How does an antibody cover exposed hydrophobic side chains without stranding the charges and backbone groups between them? This site on UPF0125 protein CRENPOLYSF2_500003, from Pseudomonadota, poses that problem across a strand, a helical stretch and an acidic loop. All structures and binding effects here are computed, not measured.

Target: MITVEVVYAKPQQQALVTLQLPIGISAEQAIQASGLLSDFPEIDLTQTKIGIFGSVCDLGHILKQGDRVEIYRPLILDPKAARLQRAKK

Starting antibody Fv: VH: EVQLVQSGAEVKKPGESLKISCKGSGYTSTNPSIGWVRQMPGKGLEWMGIIYLDDSVTRYSPSFQGQVTISADKSISTAYLQWSSLKASDTAMYYCARRVIDQGTGKLSSYWGQGTLVTVSS VL: QSVLTQPPSVSGAPGQRVTISCTGSSSNSADLNVDHWYQQLPGTAPKLLIYGFSNRASGVPDRFSGSKSGTSASLAITGLQSEDEADYYCQSFDSSKNAVVFGGGTKLTVL

Predicted structure:
Amino acid sequence: MITVEVVYAKPQQQALVTLQLPIGISAEQAIQASGLLSDFPEIDLTQTKIGIFGSVCDLGHILKQGDRVEIYRPLILDPKAARLQRAKK
Amino acid sequence: EVQLVQSGAEVKKPGESLKISCKGSGYTSTNPSIGWVRQMPGKGLEWMGIIYLDDSVTRYSPSFQGQVTISADKSISTAYLQWSSLKASDTAMYYCARRVIDQGTGKLSSYWGQGTLVTVSS
Amino acid sequence: QSVLTQPPSVSGAPGQRVTISCTGSSSNSADLNVDHWYQQLPGTAPKLLIYGFSNRASGVPDRFSGSKSGTSASLAITGLQSEDEADYYCQSFDSSKNAVVFGGGTKLTVL
């Protein structure tokens, strides 16, 4: 078992869920396990970037102990996420 | 102590409109996301959609897109579910629900309204 | 079309262990999407038991546990008690439709 965090931050609100998950878990699985997709209707993983400690990663990225998965806000709502996407290219 | 209180049971005829409500209370934070769940008599749970009260952003289950309208009035912490023209097949129990993260433990809890029974019959 | 399949019913005697299975469809993310379990006692609203495969919600006793093996998730109840008689639903998120999906539910009878 590993301990990971999944976070989604809005300007006035941060949702941070702490999870105990099996070794070999992906970032997508952790996001689904957090329930944040069902709590925040603007999140659409087909359109939204994610990251680990500020670095963009893909949904299949395998997590390790202590990782924090960050769900970025849609690019038009978050200049930081837009900047990260440009840097990734 | 989060509470979700739903409007009372409704008995309607086919073709009538209806708007039912889900009012939240006991929050120490700002407006929550509220989800709606249908349960037809003797059947299982069906997710209908969700609204974030602060900005009214909604997402519908594909099965309910265009069939109902989910809306909110954040000033009174209330979400709504409405039909423009009810059908007999809309007879069901309707629940509103949310999840809350316990900041002290990081654990999730769920809070559900008591349900609103809607009966649509000739 | 059901994405999550549960047995219609299970039963057990007091003190026994029972399990309830939940199997996703074989679509691109179905075997990874069974994440949560809900209990619905007769005449009441559902409540969250298990989230994220095996994490217990606040106030849920440790005799309720969740696990996943391959394409199937399981809810286990040990030390079965008469108050455990309820309907149990697995729940996942279908990322291709951005929609919550519930299983069909399992009625647990305590003999």

Numbering is sequential along each chain. Antibody residues are labelled heavy-chain or light-chain; the rest are the target's. Each variant is built on and compared with the working design, the best so far.

## Variant 1

Q: Heavy-chain Gly106 grazes Val17 and Thr18, and light-chain Phe93 rests on Leu37. What do heavy-chain Gly106Leu and light-chain Phe93Leu do?

A: They bring a large predicted loss, with no reliable bound structure. Crowding beside the strand or losing the aromatic ring could be responsible.

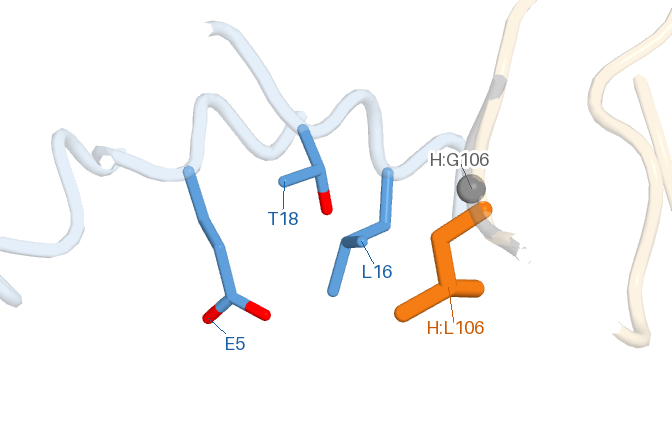
Heavy-chain Gly106Leu, with the old residue gray, the new orange, and target Glu5, Leu16 and Thr18 blue. The close-ups each come from a single predicted structure, whose polar contacts are dashed; only those that persist from model to model count as bonds in the text.

## Variant 2

Q: Light-chain Asn33Leu replaces a hydrogen-bond partner of Gln32, and light-chain Ser95Leu a serine brushing Glu28 and Gln32. Do leucines suit these polar neighbours?

A: Predicted affinity is higher, and this becomes the working design. Light-chain Leu33 lies against Gln29 and Gln32, and light-chain Leu95 against Glu28 and Gln32. Long polar side chains have nonpolar stems, which either leucine may usefully cover.

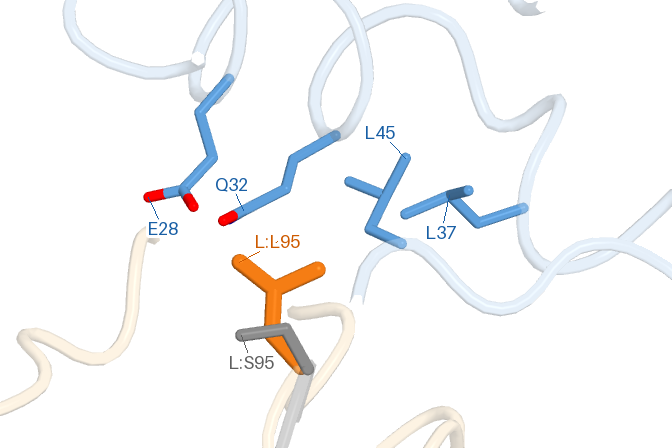
Light-chain Ser95Leu with Glu28, Gln32, Leu37 and Leu45.

## Variant 3

Q: Light-chain Leu33Asn takes that leucine off Gln29 and Gln32, while light-chain Asp35Glu lengthens an acid touching Ala33. What follows?

A: The variant scores about level, so the working design stays. The Gln32 hydrogen bond returns, and the glutamate reaches both Gln32 and Ala33. The mutations may offset each other, or both matter little.

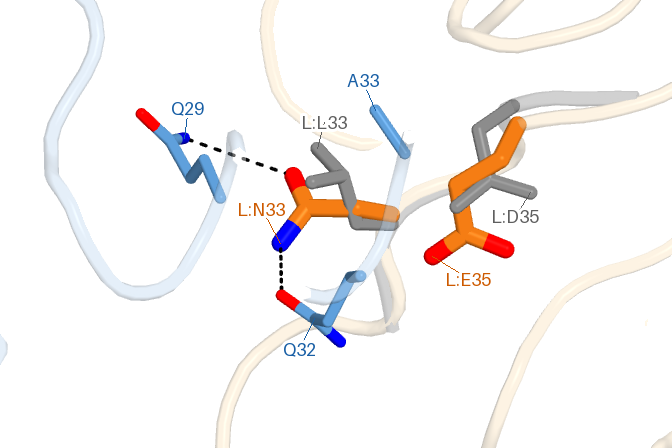
Light-chain Leu33Asn and Asp35Glu with Gln29, Gln32 and Ala33.

## Variant 4

Q: Light-chain Phe53 contacts Leu21, Ile25 and Ala33; light-chain Asn55 lies along Leu19 and Gln20, hydrogen-bonding to the latter's backbone. How do light-chain Phe53Tyr and Asn55His fare?

A: The variant is far less likely to bind, by the model, and its placement is uncertain. The hydroxyl may be poorly accommodated among hydrophobic residues, or histidine may miss the backbone bond.

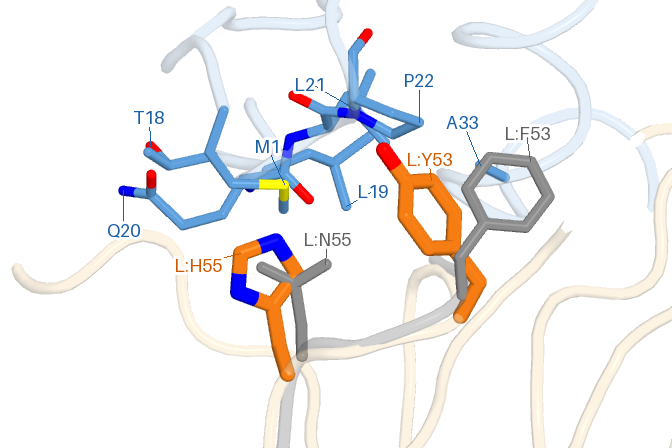
Light-chain Phe53Tyr and Asn55His, overlaid on the working design's pose, with Leu19, Gln20, Leu21 and Ala33.

## Variant 5

Q: Heavy-chain Gly106 now shares a backbone hydrogen bond with Thr18, and light-chain Asn55 meets Leu19 and Gln20. What about heavy-chain Gly106Arg with light-chain Asn55Arg?

A: Predicted affinity is far lower, and no dependable complex emerges. Both positions approach the target's backbone, probably leaving little room for arginine.

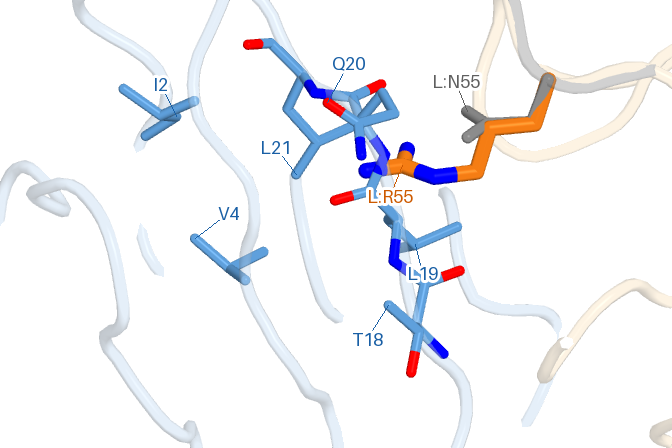
Light-chain Asn55Arg, overlaid on the working design's pose, with Thr18, Leu19, Gln20 and Leu21.

## Variant 6

Q: Light-chain Leu33Ser shrinks the residue covering Gln29 and Gln32; light-chain Ser54Phe enlarges one skimming Met1 and Gln20. How does that balance?

A: It is a predicted loss. The phenylalanine reaches Met1, Leu21 and Pro22, but the serine hardly meets the glutamines. Light-chain Phe53 also leaves Ile25, and light-chain Asp31 nears the like-charged Glu28. These costs may outweigh the added contact.

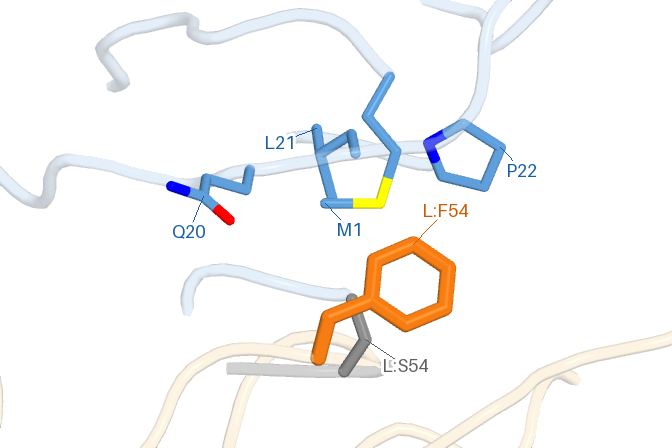
Light-chain Ser54Phe with Met1, Gln20, Leu21 and Pro22.

## Variant 7

Q: Heavy-chain Tyr52 touches Lys10, Phe40 and Pro41 and hydrogen-bonds to Gln13. What happens with heavy-chain Tyr52Asp, plus light-chain Leu33Ile beside Gln29 and Gln32?

A: Predicted affinity hardly changes, and neither mutation is kept. The isoleucine retains Gln29. The aspartate touches Pro41 and forms a salt bridge with Lys10, as does heavy-chain Asp54, perhaps compensating for the missing ring and repulsion from Glu42.

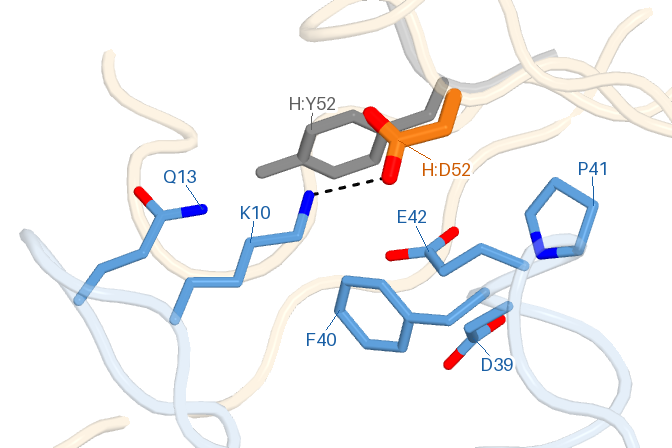
Heavy-chain Tyr52Asp with Lys10, Gln13, Phe40, Pro41 and Glu42.

## Variant 8

Q: Heavy-chain Tyr52Thr removes the same ring, and heavy-chain Ile101Met alters a contact with Ala15 and Val17. Where does this land?

A: It scores below the working design. Methionine meets Leu16 and Val17, while threonine scarcely reaches Lys10, Pro41 and Glu42. Giving up the ring without gaining a salt bridge is a plausible cause.

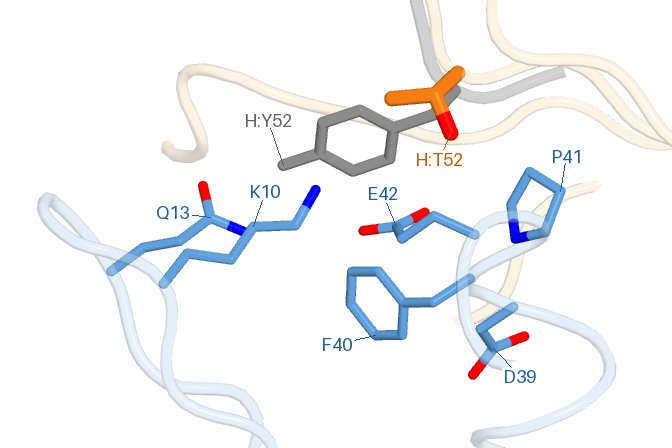
Heavy-chain Tyr52Thr with Lys10, Gln13, Phe40, Pro41 and Glu42.

## Variant 9

Q: Heavy-chain Arg59 hydrogen-bonds to the backbone of Leu37, Pro41 and Ile43; heavy-chain Ile101 covers Ala15 and Val17. What comes of heavy-chain Arg59Tyr and Ile101Trp?

A: A large predicted loss follows, without a trustworthy structure. Tyrosine cannot donate several hydrogen bonds as arginine does, and tryptophan may be too bulky; either could explain it.

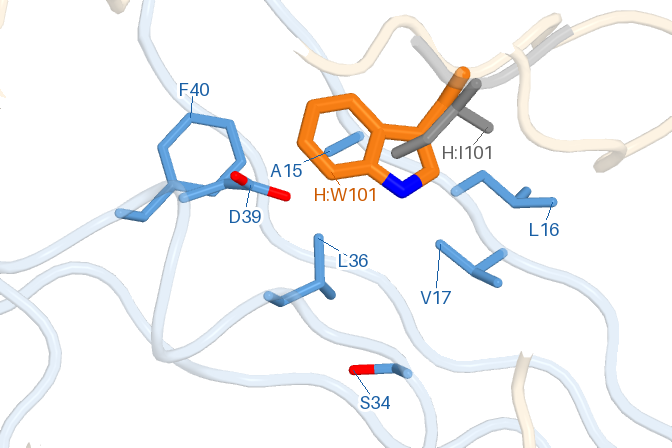
Heavy-chain Ile101Trp with Ala15, Val17, Leu36 and Phe40.

## Variant 10

Q: Heavy-chain Ile50 touches Pro41. Heavy-chain Arg99 lies over Gly35, pairs with Asp39 and hydrogen-bonds to the Ser34 backbone. How do heavy-chain Ile50Met and Arg99Lys compare?

A: They score far below the working design. Methionine keeps Pro41, and lysine keeps the salt bridge but bonds to Ser38 instead of Ser34. The antibody shifts, losing contacts with Ile43 and Val17. Charge alone may not replace arginine's geometry, though methionine could contribute.

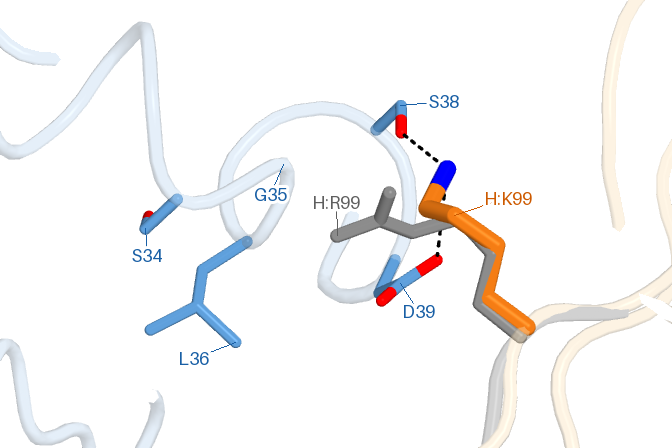
Heavy-chain Arg99Lys with Ser34, Gly35, Ser38 and Asp39.

## Variant 11

Q: Heavy-chain Ser33Lys replaces the partner of Asp39's backbone, and heavy-chain Arg99His the partner of its charge. What results?

A: Predicted affinity is lower. Lysine lies against Asp39 and Phe40, histidine hydrogen-bonds to Asp39, and heavy-chain Tyr52 rearranges its contacts. These probably fail to repay the lost salt bridge and backbone bonds.

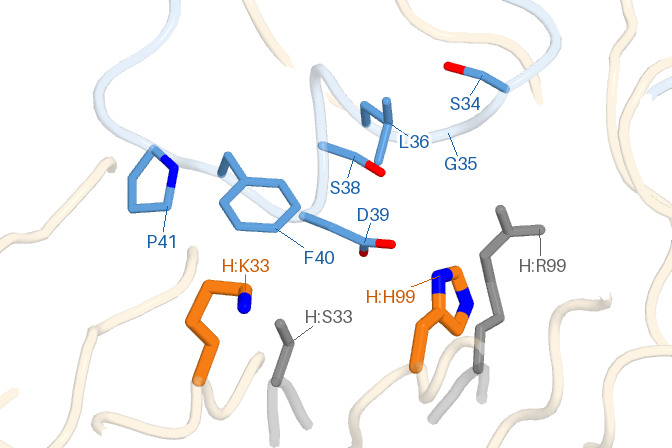
Heavy-chain Arg99His and Ser33Lys with Ser34, Asp39 and Phe40.

## Variant 12

Q: Light-chain Asp35 touches Ala33, and light-chain Phe93 covers Leu37 and Ser38. What do light-chain Asp35Gly and Phe93Arg bring?

A: By the model, this variant is much less likely to bind and has no clear placement. Glycine removes a contacting side chain, and arginine may bury a charge against Leu37.

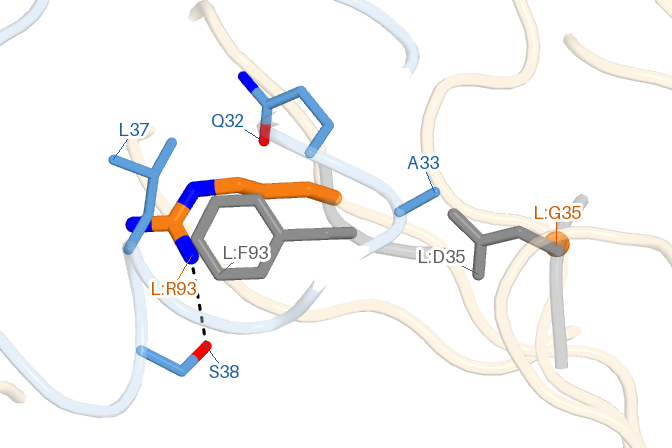
Light-chain Phe93Arg and Asp35Gly with Gln32, Ala33, Leu37 and Ser38.

## Variant 13

Q: Heavy-chain Val57Ala trims a residue on Pro41 and Glu42, and light-chain Phe93Leu one on Leu37 and Ser38. How do smaller hydrophobic residues fare?

A: The predicted loss is large, leaving no reliable complex. Every variant replacing light-chain Phe93 fares similarly, suggesting the ring matters, although each carries a second mutation.

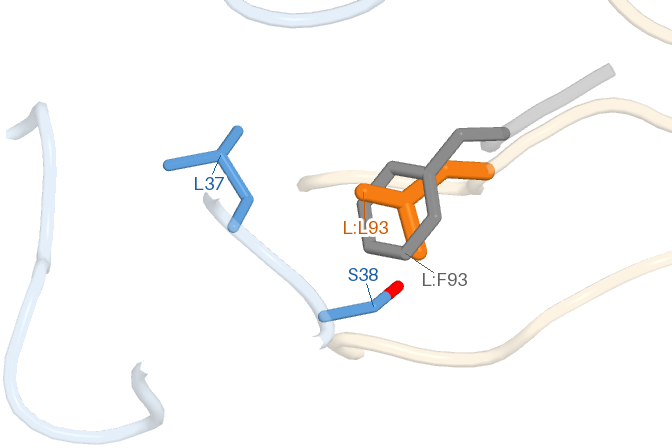
Light-chain Phe93Leu with Leu37 and Ser38.

## Variant 14

Q: Heavy-chain Leu108Val shortens a residue on Val17, and light-chain Ala57Pro changes one without persistent target contact. What is the effect?

A: A predicted gain makes this the working design. Valine still touches Val17, proline stays clear of the target, and heavy-chain Ile101 loses Ala15. The contacts do not explain the gain; proline might stiffen its loop.

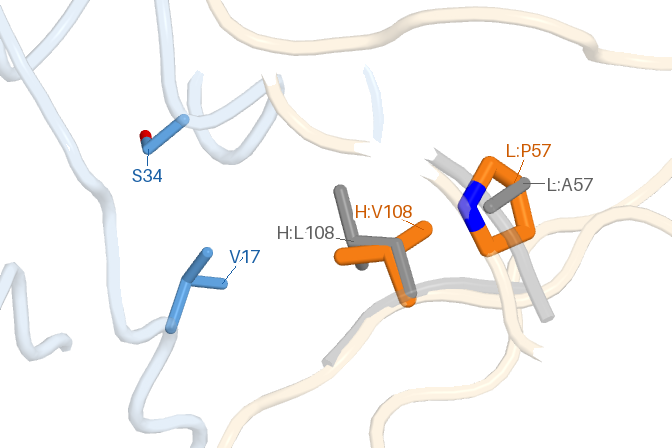
Heavy-chain Leu108Val and light-chain Ala57Pro with Val17 and Ser34.

## Variant 15

Q: Heavy-chain Thr58 grazes Pro41, and heavy-chain Ile101 rests on Val17. What about heavy-chain Thr58Ser and Ile101Ser?

A: The pair scores about the same and is not carried forward. Heavy-chain Ser58 remains peripheral, while heavy-chain Ser101 and Gln103 hydrogen-bond to the backbone of Leu16 and Gln14, respectively. Those bonds may substitute for hydrophobic contact.

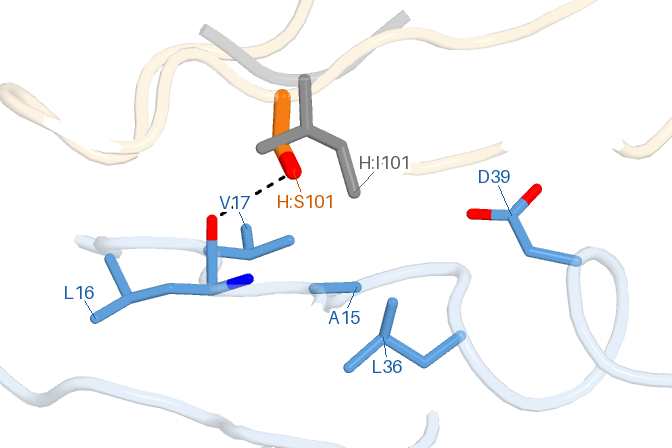
Heavy-chain Ile101Ser with Ala15, Leu16 and Val17.

## Variant 16

Q: Heavy-chain Arg59Tyr replaces the donor to the Leu37, Pro41 and Ile43 backbone; light-chain Ser54Arg extends a residue brushing Met1 and Gln20. Which way does this go?

A: Predicted affinity is much lower. The new arginine contacts Met1 and Gln20. Tyrosine keeps Pro41 and reaches Arg83, Arg86 and Ala87, but the original backbone bonds disappear, and heavy-chain Ser33 releases Asp39. The new contacts seem a poor exchange.

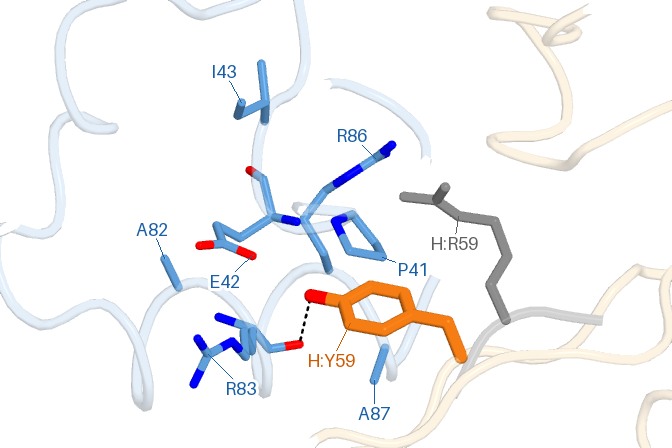
Heavy-chain Arg59Tyr with Pro41, Ile43, Arg83, Arg86 and Ala87.

## Variant 17

Q: Light-chain Leu32 has no lasting target contact, while light-chain Gly52 shares a backbone hydrogen bond with Ala33. How do light-chain Leu32Glu and Gly52Asn fare?

A: They score far below the working design, with no dependable bound structure. Asparagine may obstruct the close backbone approach, though glutamate could also disturb its own loop.

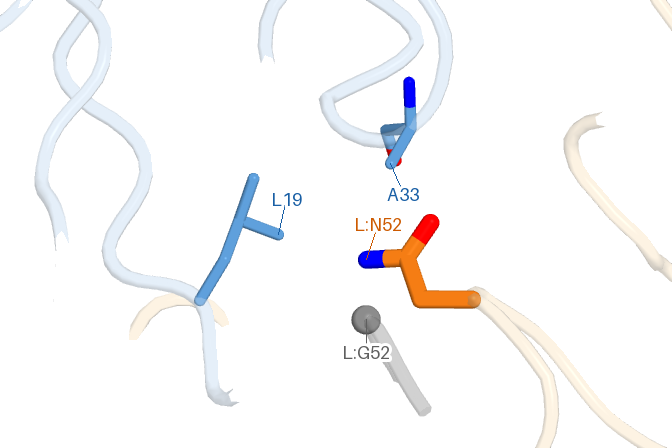
Light-chain Gly52Asn with Leu19 and Ala33.

## What the predictions favor

Variant 14 is the overall best, with predicted affinity far above the start. It carries heavy-chain Leu108Val and light-chain Asn33Leu, Ala57Pro and Ser95Leu.

Final design: VH: EVQLVQSGAEVKKPGESLKISCKGSGYTSTNPSIGWVRQMPGKGLEWMGIIYLDDSVTRYSPSFQGQVTISADKSISTAYLQWSSLKASDTAMYYCARRVIDQGTGKVSSYWGQGTLVTVSS VL: QSVLTQPPSVSGAPGQRVTISCTGSSSNSADLLVDHWYQQLPGTAPKLLIYGFSNRPSGVPDRFSGSKSGTSASLAITGLQSEDEADYYCQSFDLSKNAVVFGGGTKLTVL

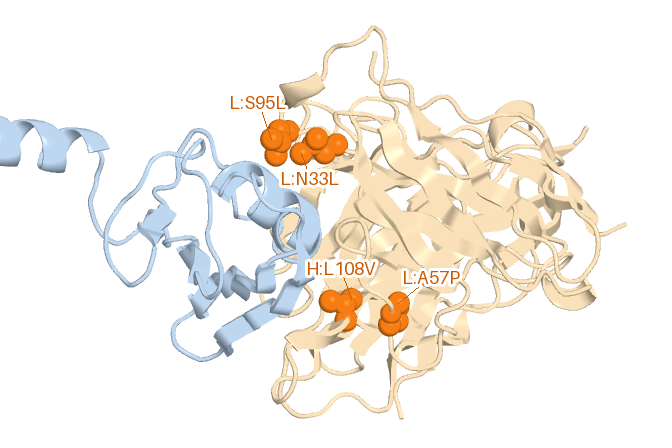
The final complex, target pale blue and antibody pale orange, with side chains that differ from the start as orange spheres.

Because mutations come in pairs, individual preferences are inferences. Around Asp39 and Pro41, the predictions favor heavy-chain Arg59, Arg99 and Ser33, which bond to the target's backbone, with heavy-chain Arg99 adding a salt bridge. Near Lys10, heavy-chain position 52 appears to accept tyrosine or aspartate.

They also favor light-chain Phe93 on Leu37, light-chain Phe53 on Leu21 and Ile25, and light-chain Asn55 at the Gln20 backbone. Leucines at light-chain 33 and 95 suit the helix around Gln32, and heavy-chain Val108, accompanied by light-chain Pro57, suits Val17. Heavy-chain position 101 tolerates isoleucine or serine.

The predictions argue against adding side chains at heavy-chain Gly106 or light-chain Gly52, where backbones meet, and against trading central hydrogen bonds or aromatic contacts for extra reach at the rim.